# A minibinder on a MerR-type protein

The binder covered a surface built from a helix and loop rich in tryptophan and acidic residues, together with a neighbouring patch of threonines, small side chains and a glutamine. That surface belongs to an HTH merR-type domain-containing protein from Bacillales, and the sequence used may be just one domain of it.

Target sequence: MDQSNANGIYYIQQVAEITGLSKQLIRKWEERYGLIQPQRLENGYRVYSEKDINTLLTVKELSAQGHSIKQAAMILKDKAELFDNEPARVQELAYRREEINDYVLQLLQQGARCDETELTLILQQAYHYLGLNAFLHSVIIPFLKEVGSRWERGEWDEYQEALSSLAVRDFLVQIRRSYQCREEAPLVVGACLPHEQHEVPVHILLLQFMIRGWKTVLVGASPAPGSIELLVKKLQPTKVLLSATTTIPFERDPRLLEHLDQFALANQKVDFYLGGAGAVQYASGKSLQAIHVVRSIEEIKEYAS

The 65-residue starting minibinder: MDWLTEKVLAYLKQRANMKAKIRELKASGASEEEIRAAEEKLERIERSFPERYGPSFLKELKKYE

Predicted starting complex, target first:
Amino acid sequence: MDQSNANGIYYIQQVAEITGLSKQLIRKWEERYGLIQPQRLENGYRVYSEKDINTLLTVKELSAQGHSIKQAAMILKDKAELFDNEPARVQELAYRREEINDYVLQLLQQGARCDETELTLILQQAYHYLGLNAFLHSVIIPFLKEVGSRWERGEWDEYQEALSSLAVRDFLVQIRRSYQCREEAPLVVGACLPHEQHEVPVHILLLQFMIRGWKTVLVGASPAPGSIELLVKKLQPTKVLLSATTTIPFERDPRLLEHLDQFALANQKVDFYLGGAGAVQYASGKSLQAIHVVRSIEEIKEYAS
Amino acid sequence: MDWLTEKVLAYLKQRANMKAKIRELKASGASEEEIRAAEEKLERIERSFPERYGPSFLKELKKYE
């Protein structure tokens, strides 16, 4: 994994959305002025870092102030050399952390008020400012975790939780459906187990795969028993991510995990992973032949390599 | 600690807080509508946690009763 992109991974479409620049202009600024040097993924796509996006935004701002792009490039080069000791970078990183915390707080405020329009606006602003990877890890996941905690503590009613979670789910669907992958990209299927109602956790995993160049298919809440297996046979994915946030799927069908493990063993060209708090607890101490129980995306083979 | 134990403890705390609120409302002479709303919320809590976390939640809860 290339460490130069530690701040996140963005495709040209998202960079254009965030910066307000056309894809053509972004490529022109790269090629003619060398303002950014995007990395290439294994699938051949160019990816941009948060640093690349910030560079483009700074050049856009300088251009709006009357500088030519050549002048803006020279200003950025001079500033980079002046800040080799990194005091400005440290301030910038601290400022971005404060803005990330503000987004989660704003989402919680508007979710408490059930203001779906404001929720969506804040989600759009955060996504455009942070980019997908930072948006998922620093805004979406902490927000949804706190939403659940507030319900458990009695600070939120179920309708506040439901409305907020749906707004997030709808926004993530828009992101995933707008994303373009190569025709030959490998496929990951994410699925809730039968009787599992919470699809957002597996959807977030799919988005993290998507930014690494995977095609994604989401099988949502509580699919019919046996339908996951039929879908896998039909689509022949490279990986299948199974999710259970509670133990309910296994209580409703005590042989579900054994049957799925047998299916996975019979389909060894497909890598099967099982995650979620309920799944991890249920599978603790059980011997599985083919399904990999994981506690985080970093435990998924080839995601971390 | 145990995932289900955490949910049971959260439930017990919320349930106890709600029962105390209902007693306080009755003692202070709150309107019948306010008391009924609080009682309905308690009923929703008692229904919602088992529905969300499944039969194993109820089994674990019995260890604290």
């Amino acid at each position: 994994m290339d460490q130069s992109n530690a701040n996140g991974i963005y495709y040209i479409q998202q960079v254009a959305e965030i910066t307000g620049l056309s894809k053509q202009l972004i490529r022109k600024w790269e090629e003619r002025y060398g303002l950014i040097q995007p990395q290439r993924l294994e699938n051949g796509y160019r990816v941009y870092s948060e640093k690349d996006i910030n560079t483009l935004l700074t050049v856009k701002e300088l251009s709006a102030q009357g500088h030519s792009i050549k002048q803006a490039a020279m200003i950025l080069k001079d500033k980079a050399e002046l800040f080799d000791n990194e005091p400005a970078r440290v301030q910038e990183l601290a400022y971005r952390r404060e803005e990330i915390n503000d987004y989660v707080l704003q989402l919680l405020q508007q979710g408490a008020r059930c203001d779906e329009t404001e929720l969506t606006l804040i989600l759009q602003q955060a996504y455009h400012y942070l980019g997908l990877n930072a948006f998922l890890h620093s805004v979406i996941i902490p927000f949804l975790k706190e939403v659940g905690s507030r319900w458990e503590r009695g600070e939120w009613d179920e309708y506040q939780e439901a409305l907020s979670s749906l707004a997030v789910r709808d926004f993530l669907v828009q992101i995933r459906r707008s994303y373009q992958c190569r025709e030959e990209a490998p496929l990951v299927v994410g699925a809730c187990l039968p009787h599992e109602q919470h699809e957002v956790p597996v959807h977030i995993l799919l988005l993290q795969f998507m930014i690494r160049g995977w095609k994604t298919v989401l099988v949502g809440a509580s699919p019919a028993p046996g339908s996951i297996e039929l879908l896998v046979k039909k689509l022949q994915p490279t990986k299948v991510l199974l999710s259970a946030t509670t133990t309910i799927p296994f209580e409703r069908d005590p042989r579900l995990l054994e049957h799925l493990d047998q299916f996975a063993l019979a389909n060894q060209k497909v890598d099967f992973y099982l995650g979620g708090a309920g799944a991890v607890q249920y599978a603790s101490g059980k011997s599985l032949q083919a399904i990999h129980v994981v506690r985080s995306i970093e435990e998924i083979k080839e995601y971390a390599s | 600690m145990d995932w289900l134990t955490e949910k049971v403890l959260a439930y017990l705390k919320q349930r106890a807080n709600m029962k105390a609120k209902i007693r306080e409302l009755k003692a202070s002479g709150a309107s019948e509508e306010e008391i009924r709303a609080a009682e309905e919320k308690l009923e929703r809590i008692e229904r919602s946690f088992p529905e969300r976390y499944g039969p194993s939640f109820l089994k674990e809860l019995k260890k604290y009763e």

Every structure and every effect on binding described here was computed, not measured.

At the start, the binder's second helix laid Ser48, Phe49, Arg52 and Tyr53 against target Trp151 and the glutamates around it. The first helix placed Trp3 on target Thr246 and Ala277, and reached target Glu152 with Lys7 and Gln14. Ser56, in the third helix, hydrogen-bonded to target Glu251. Each new design was made from the current lead and compared with it.

## The second helix and target Trp151

The first mutation was I45R, at a binder isoleucine that had no steady contact with the target. Incorporating it was predicted to boost affinity, and this design became the current lead. Arg45 packed on target Trp151, hydrogen-bonded to the backbone of Trp151 and Trp156, and formed salt bridges with Asp157 and Glu158. Binder residues 2 to 4 also picked up contacts with target Gln281. The likely advantage was a long side chain with a hydrogen-bond donor at its tip, able to reach backbone carbonyls that isoleucine could not use.

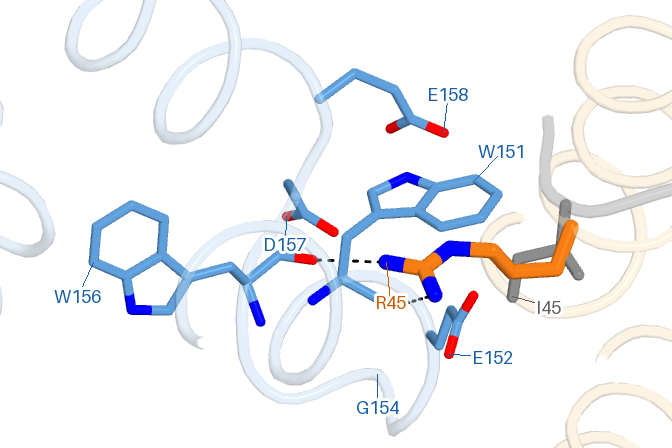
I45R beside target Trp151, Trp156, Asp157 and Glu158, with the old side chain in gray, the new one in orange and the target's residues in blue. Here and below, any dashes link polar atoms that lie close in one sampled model; only those that persist from model to model count as bonds in the text.

One turn along, F49W replaced a phenylalanine that rested on target Trp151 and Glu152. The modelled binder bound better, and the mutation was kept. Trp49 had the same partners, so its larger ring probably covered them more fully. Elsewhere, binder Asp2, Trp3 and Gln14 gained contacts with target Gln281, Gly278 and the Trp151 backbone, respectively.

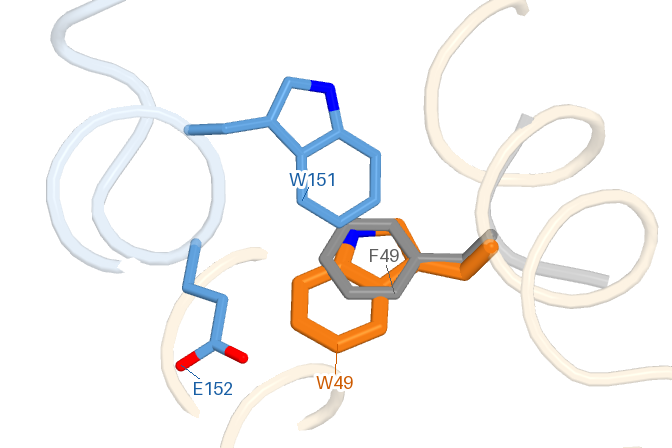
F49W with target Trp151 and Glu152.

R45N + S48R + S56L altered the Arg45 network, the hydrogen bond from Ser48 to target Glu158, and the bonds from Ser56 to target Glu251. The binding prediction came out weaker than for the current lead, which stayed in place. Asn45 had no steady contact. Arg48 packed on target Trp151 and bonded to its backbone and that of Glu152, while binder Gln14 lost its bonds to those same residues. Leu56 packed on target Thr247 and Glu251. Asparagine may have been too short at position 45, although the three mutations could not be separated.

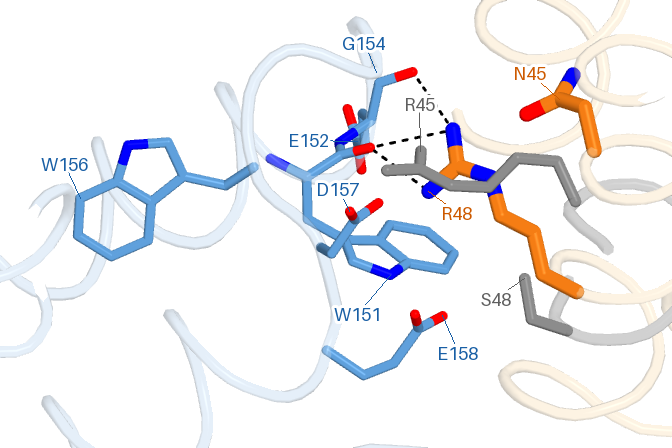
S48R and R45N near target Trp151, Glu152, Asp157 and Glu158.

In K41S + R52K, the original Lys41 had bonded to the backbone of target Gly154, and Arg52 had packed on Trp151 while pairing with Glu161. Applied to the current lead, the pair disfavored predicted binding and was dropped. Ser41 lost touch with the target, whereas Lys52 kept both kinds of contact. Either the missing backbone bond or a poorer fit of lysine than of arginine's flat guanidinium group could have been responsible.

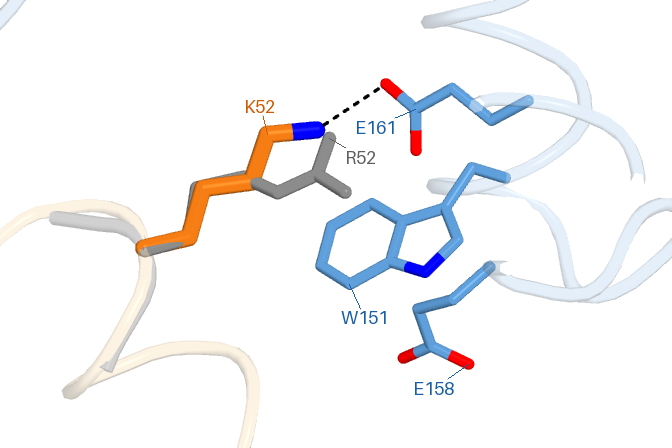
R52K with target Trp151, Glu158 and Glu161.

## The acidic residues and the Gly154 loop

R45Q + S56E changed the arginine that reached target Asp157 and Glu158 and the serine bonded to Glu251. Incorporating both was expected to reduce affinity sharply, so neither was retained. Gln45 kept only the bond to the target's Trp151 backbone, and Glu56 put its negative charge close to that of Glu251. Binder Gln14 again lost its backbone bonds, and Trp3 left target Gly278. Charge repulsion was a plausible cause, though this design alone could not distinguish it from the changes at position 45.

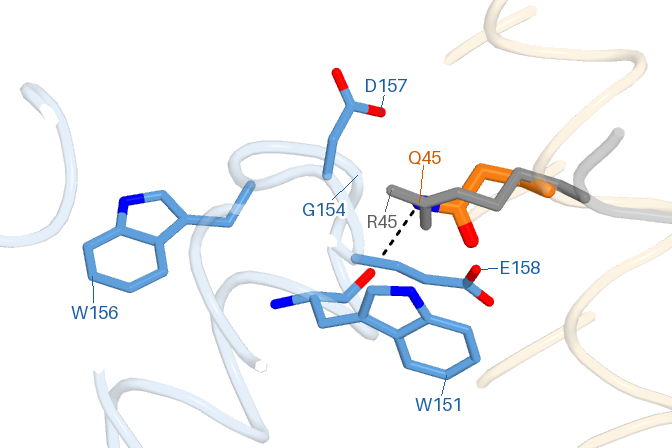
R45Q with target Trp151, Trp156, Asp157 and Glu158.

Q14F + S48Q replaced the first-helix glutamine bonded to the backbone of target Trp151 and Glu152, along with the serine bonded to Glu158. This design was predicted to bind better and took over as the current lead. Phe14 lay on target Arg153 and Gly154, while Gln48 kept the Glu158 hydrogen bond and added packing on Trp151 and Glu158. Glycine leaves the backbone exposed for a flat ring to rest on. Extra buried surface probably helped, but neither mutation could be credited individually.

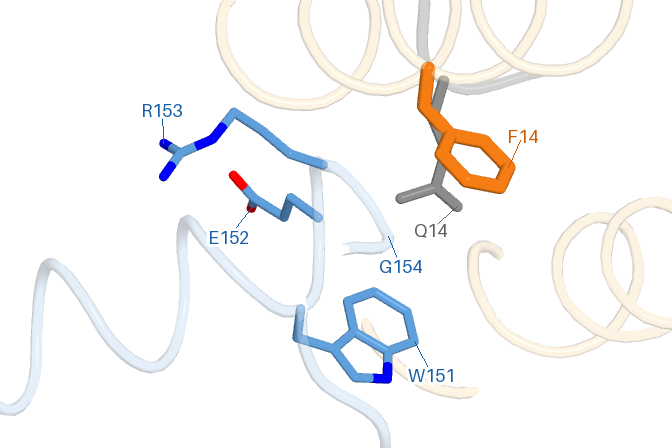
Q14F beside target Trp151, Glu152, Arg153 and Gly154.

## The side chains around Trp151 and Glu161

W49I exchanged the binder tryptophan covering target Trp151 and Glu152 for a smaller, branched residue. Predicted binding fell far below that of the current lead, and Trp49 stayed. Ile49 only grazed Trp151, and its neighbours suffered too: binder Arg45 lost target Trp156 and Asp157, and Gln48 no longer packed on Trp151. With tryptophan ahead of phenylalanine and well ahead of isoleucine, the site seemed to need a broad ring, perhaps also to support the side chains around it.

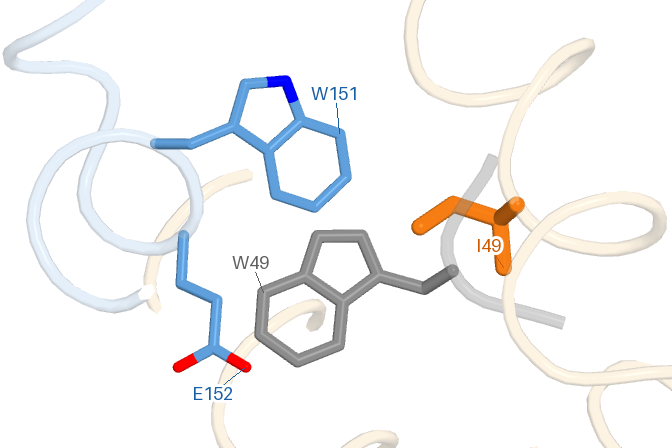
W49I with target Trp151 and Glu152.

R52F tested, by itself, the arginine that lay on target Trp151 and paired with Glu161. The mutation strongly disfavored computed binding and was discarded. Phe52 still packed on Trp151 but could not form the salt bridge, and binder Phe14 slipped off target Arg153. Packing alone was apparently insufficient here, where a ring would leave the Glu161 carboxylate without its partner.

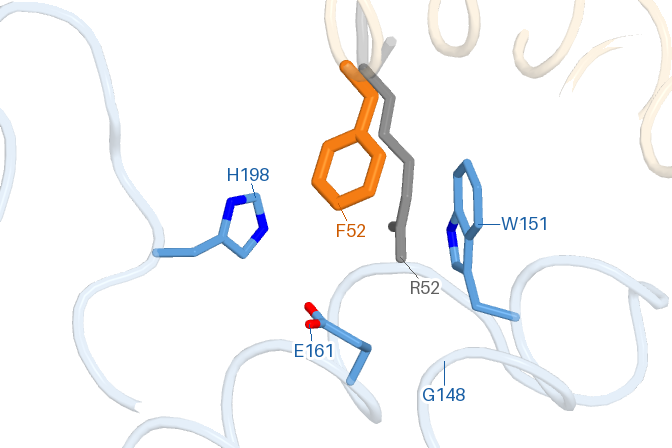
R52F among target Gly148, Trp151, Glu161 and His198.

R45Q was then made alone, replacing the arginine with its backbone bonds, Trp151 packing and salt bridges. Incorporating it left predicted affinity about the same, and the current lead kept Arg45. Gln45 retained the bond to the target's Trp151 backbone. Binder Gln48 traded its hydrogen bond with Glu158 for one with Trp151, and Phe14 lost Arg153. Reaching the backbone therefore seemed to matter more than carrying a charge. This also pointed to S56E as the likelier cause of the large loss with R45Q + S56E, although the background had since changed.

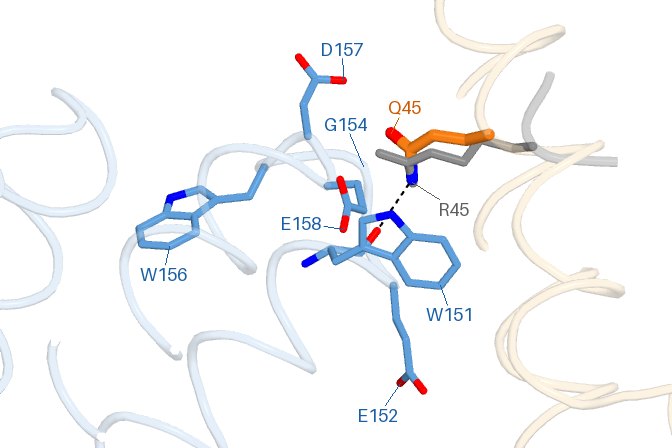
R45Q near target Trp151, Trp156, Asp157 and Glu158.

K41V + E51Q + R52N changed the lysine bonded to target Gly154, a glutamate that only brushed Ile248, and the arginine spanning Trp151 and Glu161. The modelled binder bound far worse and was set aside. Val41 had no steady contact, Gln51 remained marginal, and Asn52 made only glancing contact with target Trp151, Thr246 and Ile248. Binder Arg45 also lost its salt bridge to Glu158. Given R52F, losing Arg52 was probably a large part of the cost, though the other mutations may have added to it.

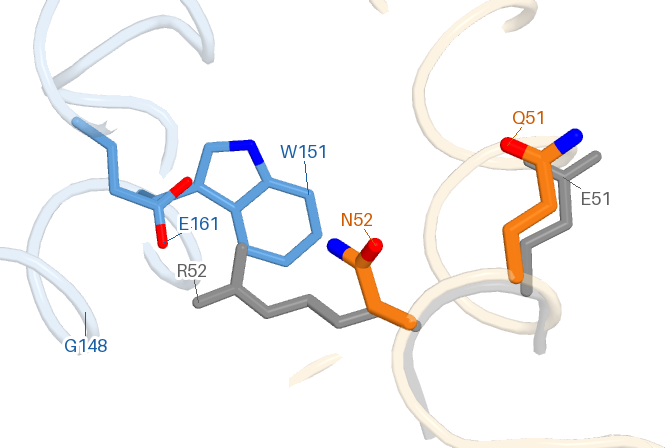
R52N and E51Q, with target Gly148, Trp151 and Glu161.

## The Glu251 and Gln281 patch and the adjoining second helix

R45K + P55E + S56M combined another change at Arg45 with two in the third helix, where Pro55 packed on target Glu251 and Ser56 hydrogen-bonded to it. The predicted binding improved, making this the current lead. Lys45 preserved arginine's contacts except the salt bridge to Glu158, which also lost its bond to binder Gln48. Glu55 and Met56 bonded to target Glu251 through backbone, and Met56 packed on Thr247, Glu251 and Tyr282. That added packing was a plausible source of the gain, but it was never isolated. Leu56, in an earlier design that scored worse, had packed similarly without reaching Tyr282.

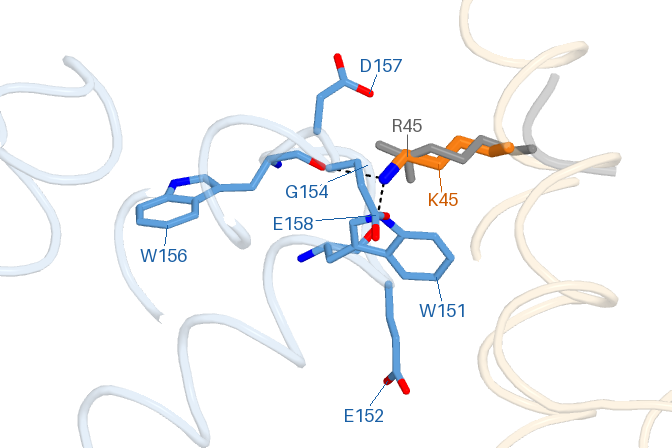
R45K beside target Trp151, Trp156, Asp157 and Glu158.

W3T shrank the first-helix tryptophan that spread over target Thr246, Ala277, Gly278 and Gln281 and made a backbone bond to Gln281. Applied to the current lead, it disfavored predicted binding, so Trp3 remained. Thr3 touched only Ala277, and binder Met56 lost target Tyr282. A patch of such small residues probably needed a large side chain to cover it.

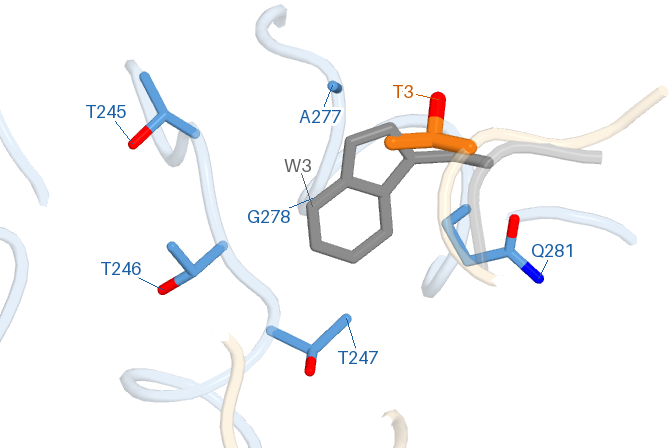
W3T with target Thr246, Ala277, Gly278 and Gln281.

Back in the second helix, Y53F removed the hydroxyl that bonded to target Glu152. Predicted affinity was essentially unaltered, and the tyrosine was kept. Phe53 made only light contacts with target Trp151, Glu152, Thr246, Thr247, Ile248 and Glu251. The hydrogen bond seemed dispensable, perhaps because binder Lys7 already offered Glu152 a partner.

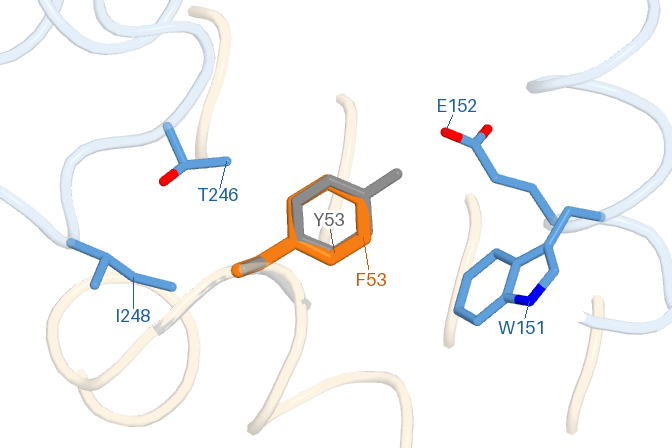
Y53F among target Trp151, Glu152, Thr246 and Ile248.

Q48R replaced a glutamine that by then only packed on target Trp151. The modelled binder bound about as well as before, and the current lead stood. Arg48 kept that packing and added both packing and a salt bridge with Glu158. The new contacts did not explain the flat result, though exposed salt bridges often barely repay the cost of shedding water.

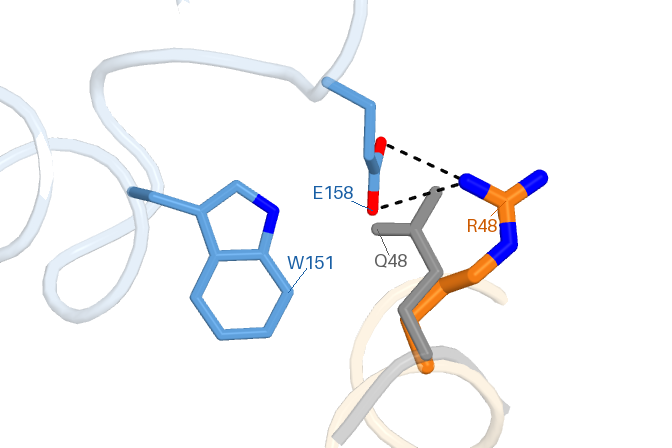
Q48R with target Trp151 and Glu158.

## What the target wants from a binder

The best design overall carried Q14F + I45K + S48Q + F49W + P55E + S56M. It was predicted to bind far better than the start, with a confidently modelled interface.

Final sequence: MDWLTEKVLAYLKFRANMKAKIRELKASGASEEEIRAAEEKLERKERQWPERYGEMFLKELKKYE

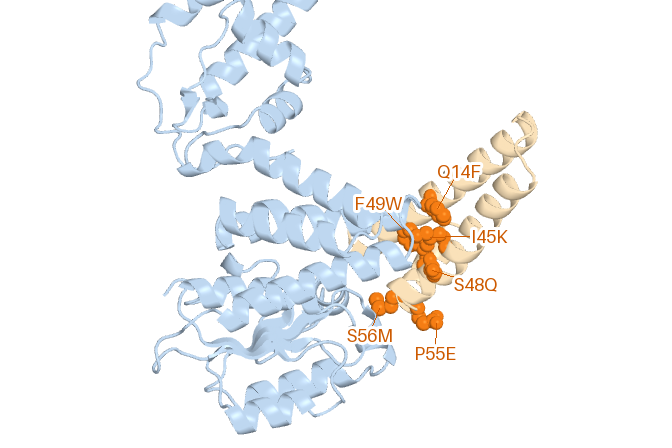
The whole final complex, with the target in pale blue, the binder in pale orange and the side chains that differ from the start as orange spheres.

The predictions favored an interface centred on target Trp151, with a broad aromatic at binder position 49, preferably tryptophan, and an arginine at 52 that both packs there and pairs with Glu161. Position 45 called for a long hydrogen-bond donor that reaches the target's backbone: arginine and glutamine were about equivalent, and lysine served in the best design. Tryptophan at position 3 was favored for covering the patch from target Thr246 to Gln281.

Phe14 on the target's Gly154 loop, Lys41 bonded to that loop, and Met56 against Thr247 and Tyr282 were supported only by designs with several mutations. Position 48 accepted glutamine or arginine, and position 53 tyrosine or phenylalanine. The predictions argued against shrinking Trp3 or Trp49, against removing the charge at 52, and, less directly, against a short side chain at 45 or an acid at 56 beside target Glu251.